# Designing a nanobody against a Jatrophihabitans anti-sigma factor antagonist

The surface this nanobody covers is a largely hydrophobic patch of helices and adjoining loops, edged with polar and charged side chains. It belongs to the target, an anti-sigma factor antagonist from Jatrophihabitans.

Target sequence: MSSLSLSARRENGTAVLSLDGELDLATVPALRDTALAELGEPGTATLVLDLARLTFLDSTGIGCWIELRNHAEGAGKELALRAVPAAARRTVTIAGLAPVFGIDAS

Starting nanobody: QVQLQESGGGLVQPGGSLRLSCAASGSISSFIIMGWYRQAPGKQRELVAAIFNGASTYYADSVKGRFTISRDNAKNTVYLQMNSLKPEDTAVYYCTALHGAGEEKYWGQGTQVTVSS

Here is the predicted structure of the unmutated complex.
Amino acid sequence: MSSLSLSARRENGTAVLSLDGELDLATVPALRDTALAELGEPGTATLVLDLARLTFLDSTGIGCWIELRNHAEGAGKELALRAVPAAARRTVTIAGLAPVFGIDAS
Amino acid sequence: QVQLQESGGGLVQPGGSLRLSCAASGSISSFIIMGWYRQAPGKQRELVAAIFNGASTYYADSVKGRFTISRDNAKNTVYLQMNSLKPEDTAVYYCTALHGAGEEKYWGQGTQVTVSS
């Protein structure tokens, strides 16, 4: 069974949400709920997903990132990714979404 | 081997509408991301819209509010409804599909959309 641990911290107008583990169909609901709560905070202008400890990502996870980005844009806020692992970078690039997340495709 | 075939392109006046279809030779429920790219003369291909297995969608800023992507698993088909078309939308439109298990990306042959008076 896949698992995902989430931890959050705030740096002024930025909320940083660290993902540890696997992001897939089973774990997406936890990420979505936590991230939407952070984006809902009035003082939050940017939500950063820290991916340094992300060990698995599939298209369901990428779909979640897109949903969160769409939500952030609708609220006048920003979603950003940090420490994108090589495997996740490759998946996002093959999906054609590297520019959407500001990820260098090279 | 999966094959994708686009249809529905053509010539349309500014402000008009077209619906593109992309039929797959296999079940589209096995693809985790399907999408549409376009390539205008002299430009690089750009991702226009994508739909994920969980129904999340992406649209390029240039088409938001005018284009809608959808899928019909029973017909093994993905659609792009294009409304309020502008001359800037003129391009060859390509259907794509990403198979999650192998991370393989498939492309259709393309269908021409021309928006002109």
């Amino acid at each position: 069974m896949s698992s995902l641990s989430l931890s959050a911290r705030r740096e002024n107008g930025t909320a940083v949400l660290s993902l540890d583990g696997e992001l897939d169909l089973a774990t997406v609901p936890a990420l979505r709920d936590t991230a939407l709560a952070e984006l809902g905070e009035p003082g939050t202008a940017t939500l950063v997903l820290d991916l340094a400890r992300l060990t698995f990502l599939d298209s369901t996870g990428i779909g979640c990132w897109i949903e969160l980005r769409n939500h952030a844009e609708g609220a006048g806020k920003e979603l950003a990714l940090r420490a994108v692992p090589a495997a996740a970078r490759r998946t996002v690039t093959i999906a054609g979404l590297a520019p959407v997340f500001g990820i260098d495709a090279s | 081997q999966v094959q994708l075939q686009e249809s529905g392109g053509g010539l349309v006046q500014p402000g008009g509408s077209l619906r593109l279809s992309c039929a797959a030779s296999g079940s589209i429920s096995s693809f985790i991301i399907m999408g549409w790219y376009r390539q205008a003369p002299g430009k690089q291909r750009e991702l226009v819209a994508a739909i994920f297995n969980g129904a999340s969608t992406y649209y390029a800023d240039s088409v938001k509010g005018r284009f809608t992507i959808s899928r019909d698993n029973a017909k093994n088909t993905v659609y792009l409804q294009m409304n309020s078309l502008k001359p800037e939308d003129t391009a060859v439109y390509y259907c794509t599909a990403l198979h999650g298990a192998g991370e393989e990306k498939y492309w259709g042959q393309g269908t021409q959309v021309t928006v002109s008076s």

All structures and binding outcomes here are computed, and none has been measured. Numbering runs sequentially along each chain, without an antibody scheme. Mutations are always in the binder, and each mutant is compared with the working design, the best so far.

## L98D

What happens when L98D puts an acid in CDR3?

Prediction: Affinity falls. L98 rests against the target's I94 and A95, whereas aspartate finds no lasting contact. A short, charged side chain probably suits this nonpolar spot poorly. L98 stays.

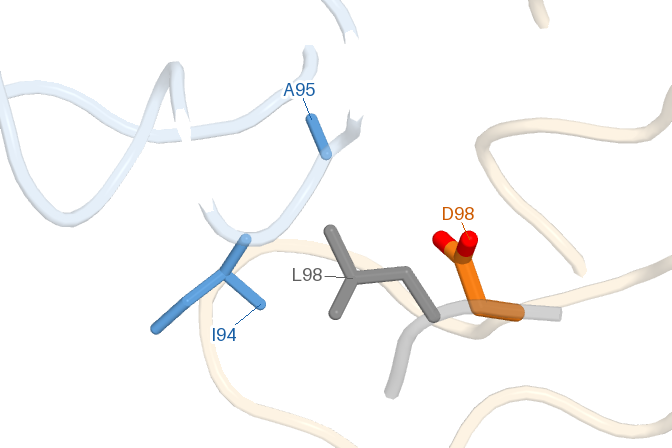
L98D beside target I94 and A95, with the old side chain gray, the new one orange and target residues blue. Here and below, any dashes link polar atoms that lie close in one sampled model; the discussion ignores those that don't recur across predictions.

## I32L + E103K

What comes of I32L in CDR1 with E103K in CDR3?

Prediction: Affinity is essentially unchanged. Leucine meets target S59 just as isoleucine does. E103 only grazes target T91 and I94, so the lysine, which has no stable contact, seems to give up little. Neither mutation is kept.

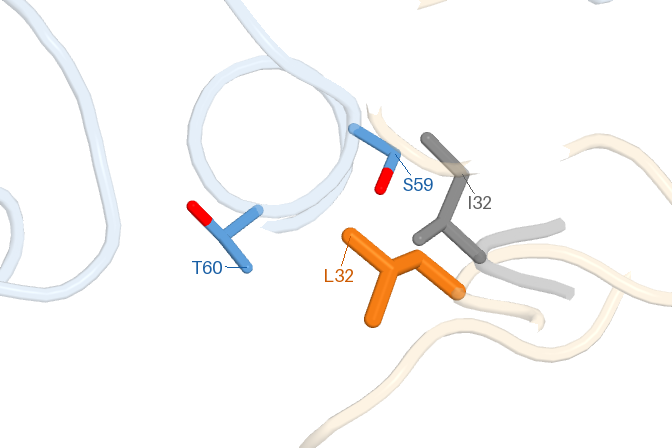
I32L with target S59 and T60.

## A55R + L98F

How does the binder fare with A55R in CDR2 and L98F in CDR3?

Prediction: Affinity rises. F98 keeps leucine's contacts with target I94 and A95 and also reaches T91, while the backbone of binder F31 gains a hydrogen bond to target S59. R55, like the alanine it replaces, has no steady partner. The broader ring is a plausible cause, though the pair is not separated. Both enter the working design.

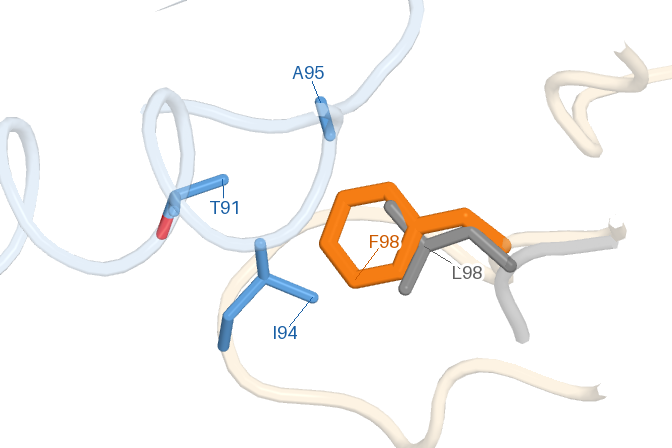
L98F with target T91, I94 and A95.

## F98R + K105W

What do F98R + K105W do in CDR3?

Prediction: Affinity falls sharply, and the mutant cannot be placed reliably on the target. In the working design, F98 covers target T91, I94 and A95, while K105 lies against I94 and hydrogen-bonds to its backbone. Adding charge at the first position and bulk at the second could each be disruptive. Both are discarded.

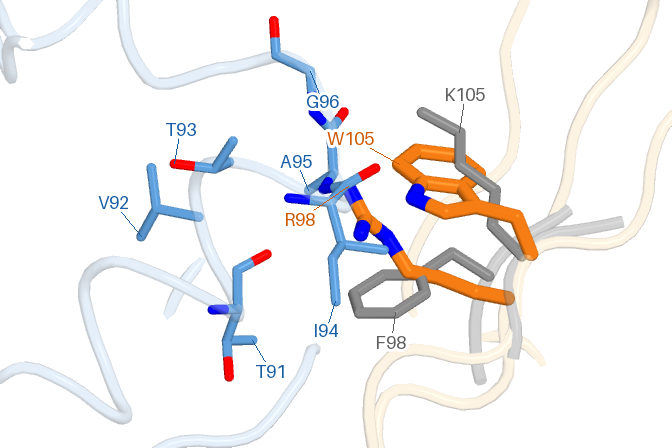
F98R + K105W laid onto the earlier design's pose, with target T91 through G96.

## Y58R + F98L

What follows from Y58R in CDR2 with the reversion F98L?

Prediction: The mutant is far inferior by the score, with no dependable binding pose. The Y58 ring it gives up lies on target I66, L97 and V100, a hydrophobic cluster unlikely to welcome arginine. Leucine at 98 supports a pose in the starting design, so suspicion falls mainly on Y58R. Neither is retained.

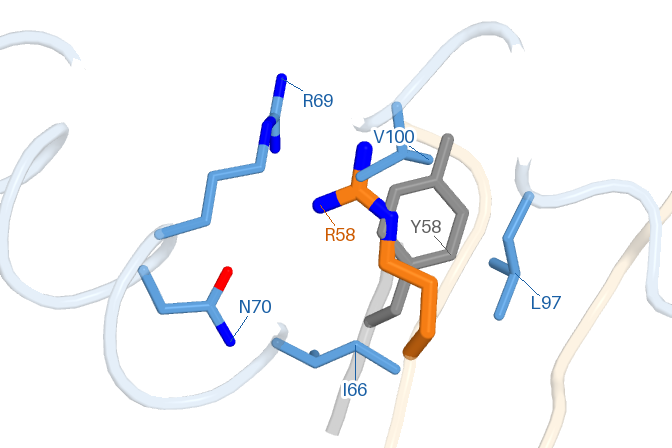
Y58R with target I66, R69, N70, L97 and V100.

## S56Y + Y58L

How does CDR2 respond to S56Y + Y58L?

Prediction: Affinity drops steeply, and the binding mode is uncertain. S56 hydrogen-bonds to the backbone of target G63, where tyrosine may be too large. Leucine at 58 is hydrophobic but may not match the ring's coverage of target I66, L97 and V100. Either could be responsible, and the working design stands.

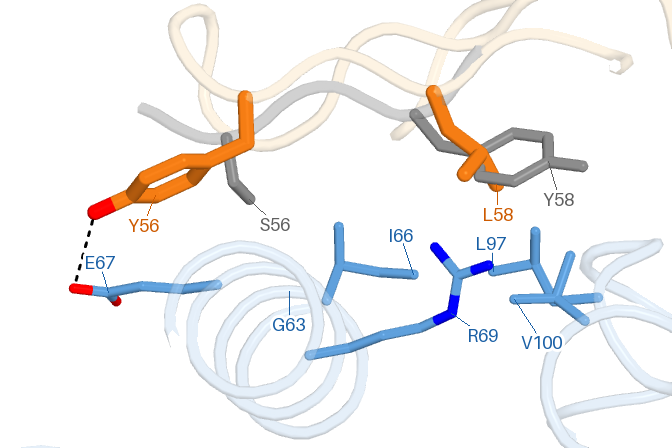
S56Y + Y58L with target G63, I66, E67, R69, L97 and V100.

## F31L

What does F31L do in CDR1?

Prediction: Affinity rises. Position 31 keeps its backbone hydrogen bond to target S59, and its side chain shifts from target L25 to T60. Leucine appears to fit this edge better than a rigid ring, even though binder Y58 loses touch with target I66. L31 is carried forward.

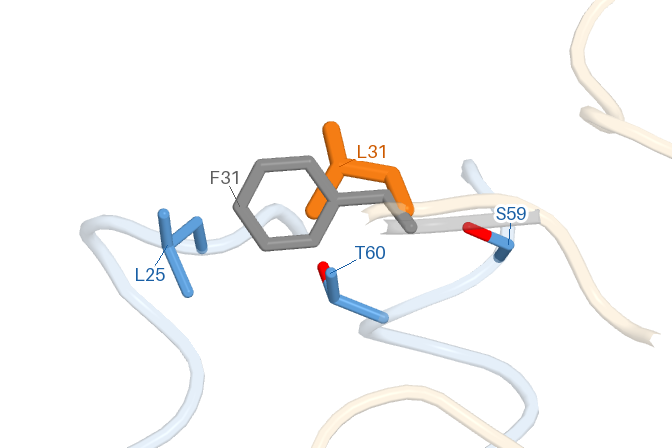
F31L with target L25, S59 and T60.

## I33T + F98H

What results from the more polar pair I33T + F98H?

Prediction: Affinity falls a long way. T33 only brushes target S59, where isoleucine packs. H98 skims target S59 and A95, without phenylalanine's hold on T91 and I94. Binder L31 also loses target S59 and T60. Reduced nonpolar packing probably outweighs the contacts gained elsewhere, and both mutations are dropped.

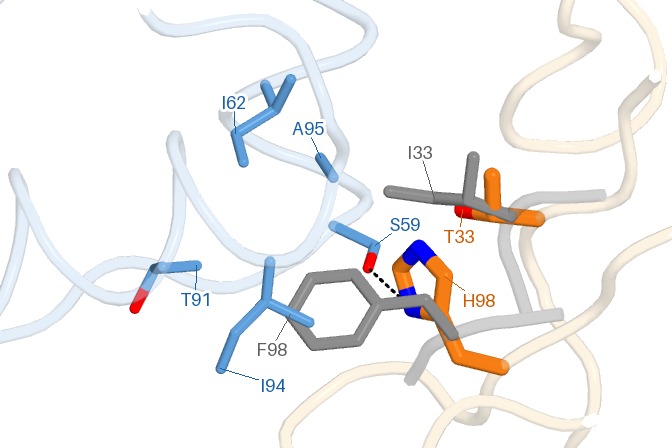
I33T + F98H with target S59, I62, T91, I94 and A95.

## F98L + A101P

How does CDR3 take F98L + A101P?

Prediction: By the score, this mutant is greatly inferior. L98 keeps target I94 and A95 but misses T91. Position 101 moves from target F56 to D58 and T91, and binder L31 loses target S59 and T60. Proline may reshape the loop, though the smaller residue at 98 could share the blame. Neither is adopted.

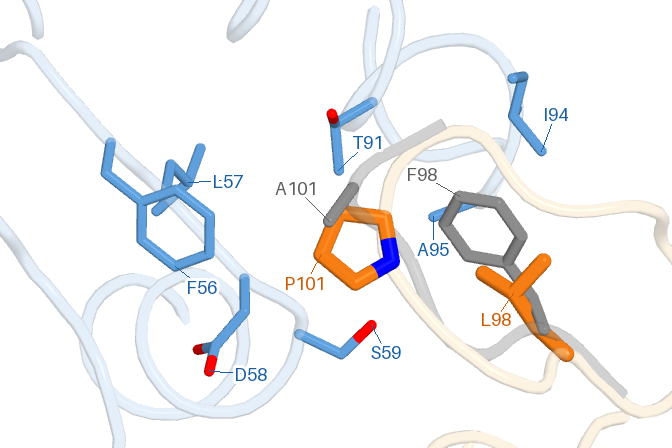
F98L + A101P with target F56 through S59, T91, I94 and A95.

## H99R

What is the effect of H99R in CDR3?

Prediction: Affinity falls. H99 hardly meets target S59, while R99 forms a backbone hydrogen bond to it. However, binder L31 loses its packing on target T60, and K105 loses target A95. These losses may outweigh the new bond, and the working design is unchanged.

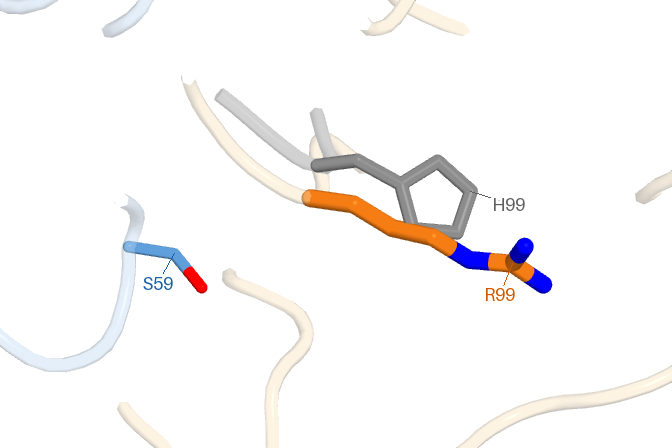
H99R beside target S59.

## I32A + H99R

What happens when I32A in CDR1 accompanies H99R?

Prediction: Affinity rises. A32 just grazes target S59, where I32 by now has no steady contact. R99 hydrogen-bonds to S59, including backbone to backbone. Binder L31 gains target L25, I33 gains I62, and A101 pairs its backbone with that of L57, although binder K64 loses its salt bridge to target E73.

Since H99R alone is unfavorable, I32A makes the difference in this background, perhaps by leaving the loops room to settle. Both are carried forward.

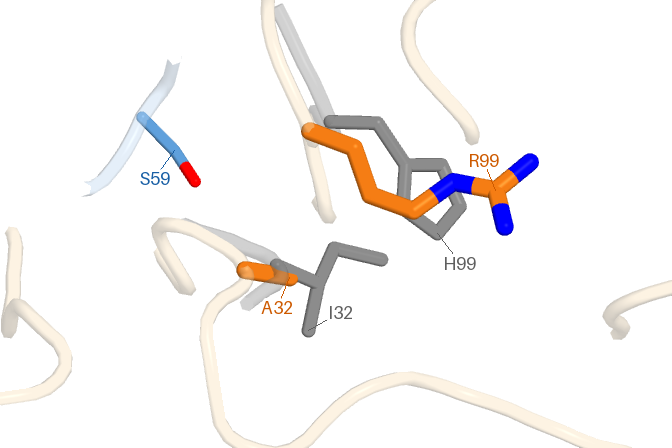
I32A + H99R with target S59.

## T57I + A101F

What do T57I in CDR2 and A101F in CDR3 bring?

Prediction: The mutant is inferior by the score. Position 57 keeps its backbone hydrogen bond to target N70. A101 sits against target F56 and D58 and bonds to the L57 backbone, but F101 keeps none of this, and binder L31 disengages too. The ring may be too bulky for so close an approach. The pair is set aside.

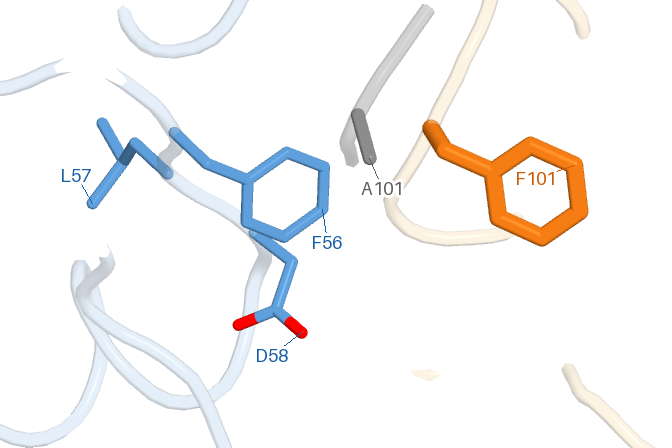
A101F with target F56, L57 and D58.

## G54V + T57I + E103G

What comes of G54V + T57I in CDR2 with E103G in CDR3?

Prediction: Affinity rises. Positions 54 and 103 have no steady target contact before or after, and I57 preserves the backbone bond to target N70. The changes appear elsewhere: binder R55 packs against target E67 and forms a salt bridge with it, while binder F52 trades target I66 and L97 for T60. CDR2 may be reseated, but no single mutation can be credited. All three join the working design.

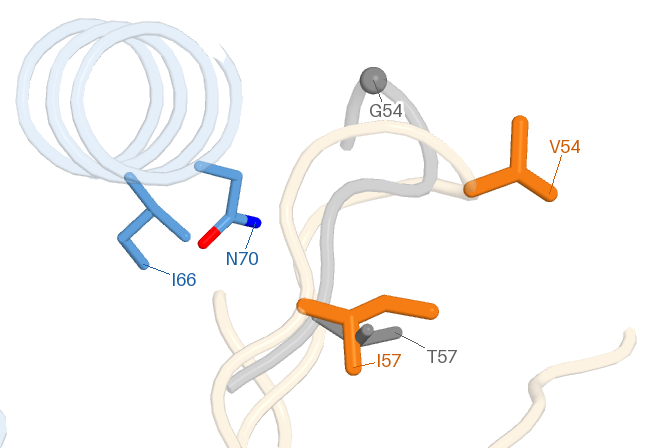
G54V + T57I with target I66 and N70.

## L31Y + R55G + G100A

How does the binder respond to L31Y + R55G + G100A, which span all three CDRs?

Prediction: Affinity falls heavily. Y31 loses leucine's contacts with target L25, S59 and T60, and G55 gives up the salt bridge to target E67. A100 only skims target S59, whereas glycine also brushes D58 and T91. The losses at 31 and 55 are the likeliest causes. None of the three is kept.

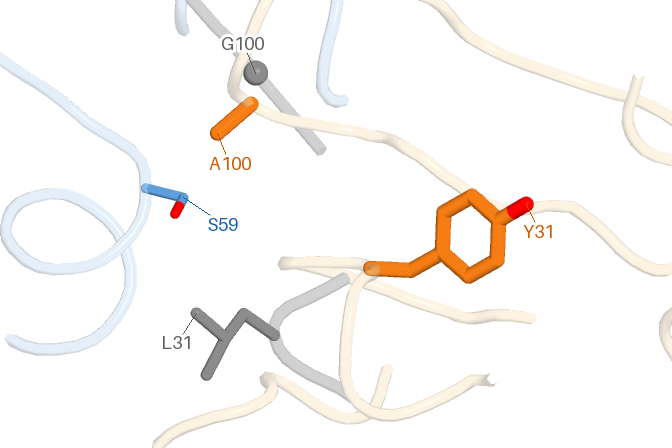
L31Y + G100A near target S59, with the old binder laid onto the new pose.

## L31F + S56A

What follows from L31F in CDR1 with S56A in CDR2?

Prediction: A large fall in affinity. Unlike in earlier designs, F31 finds no steady contact, so L31's hold on target L25, S59 and T60 is gone. A56 still lies against target G63 and I66 but lacks the hydroxyl to bond with the G63 backbone. Both losses may matter, and L31 and S56 remain.

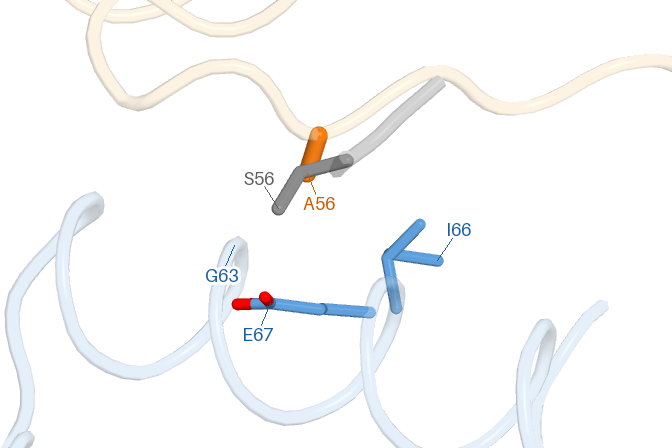
S56A with target G63, I66 and E67.

## F52W + R55K

What do the conservative CDR2 swaps F52W + R55K do?

Prediction: Affinity holds about level. W52 covers target T60 and G63 as phenylalanine does. K55 still packs on target E67 but loses the salt bridge and comes near the like-charged target R32. The contacts do not explain why this costs so little. The working design stays as it is.

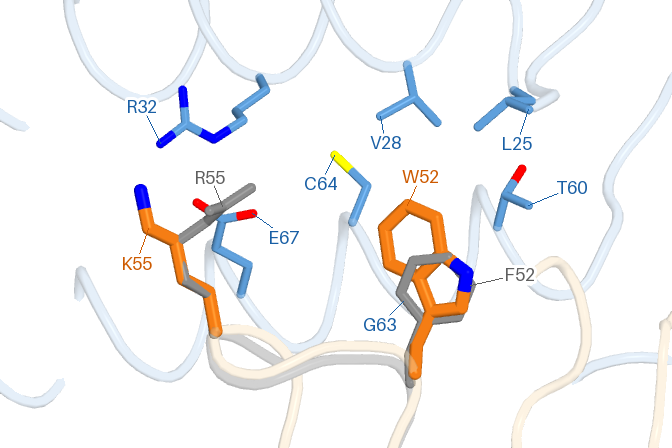
F52W + R55K with target L25, V28, R32, T60, G63, C64 and E67.

## What this target wants from a binder

The best design carries F31L + I32A + G54V + A55R + T57I + L98F + H99R + E103G. Its predicted affinity is far above that of the start, and its interface is modelled with confidence.

Final sequence: QVQLQESGGGLVQPGGSLRLSCAASGSISSLAIMGWYRQAPGKQRELVAAIFNVRSIYYADSVKGRFTISRDNAKNTVYLQMNSLKPEDTAVYYCTAFRGAGGEKYWGQGTQVTVSS

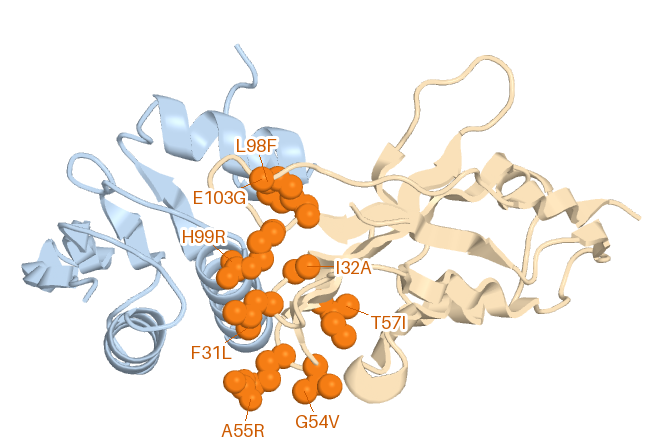
The whole final complex, with the target pale blue, the binder pale orange and side chains that differ from the start as orange spheres.

The predictions favor nonpolar cover for the target's hydrophobic helices: binder F98 on T91, I94 and A95, and binder Y58 and L47 on L97, with Y58 also reaching V100. An aromatic ring at binder 52, either phenylalanine or tryptophan, lies over target T60 and G63.

Around target S59, they favor leucine at binder 31 and isoleucine at 33, with arginine at 99 provided that alanine accompanies it at 32. In the final model, R99 also forms a salt bridge with target D58. Small residues appear to suit the close approaches, with binder A101 against target F56 and D58, and binder S56 bonding to the G63 backbone. The remaining polar links join binder R55 to target E67, the binder I57 backbone to target N70, and binder K105 to the target backbone at I94 and A95.

The predictions argue against charged or polar residues at binder 98, a ring at 31 or 101, and replacing Y58, S56 or K105. Most of these warnings come from combined mutations, so they are less certain than the lessons of L98D and F31L, each tested alone.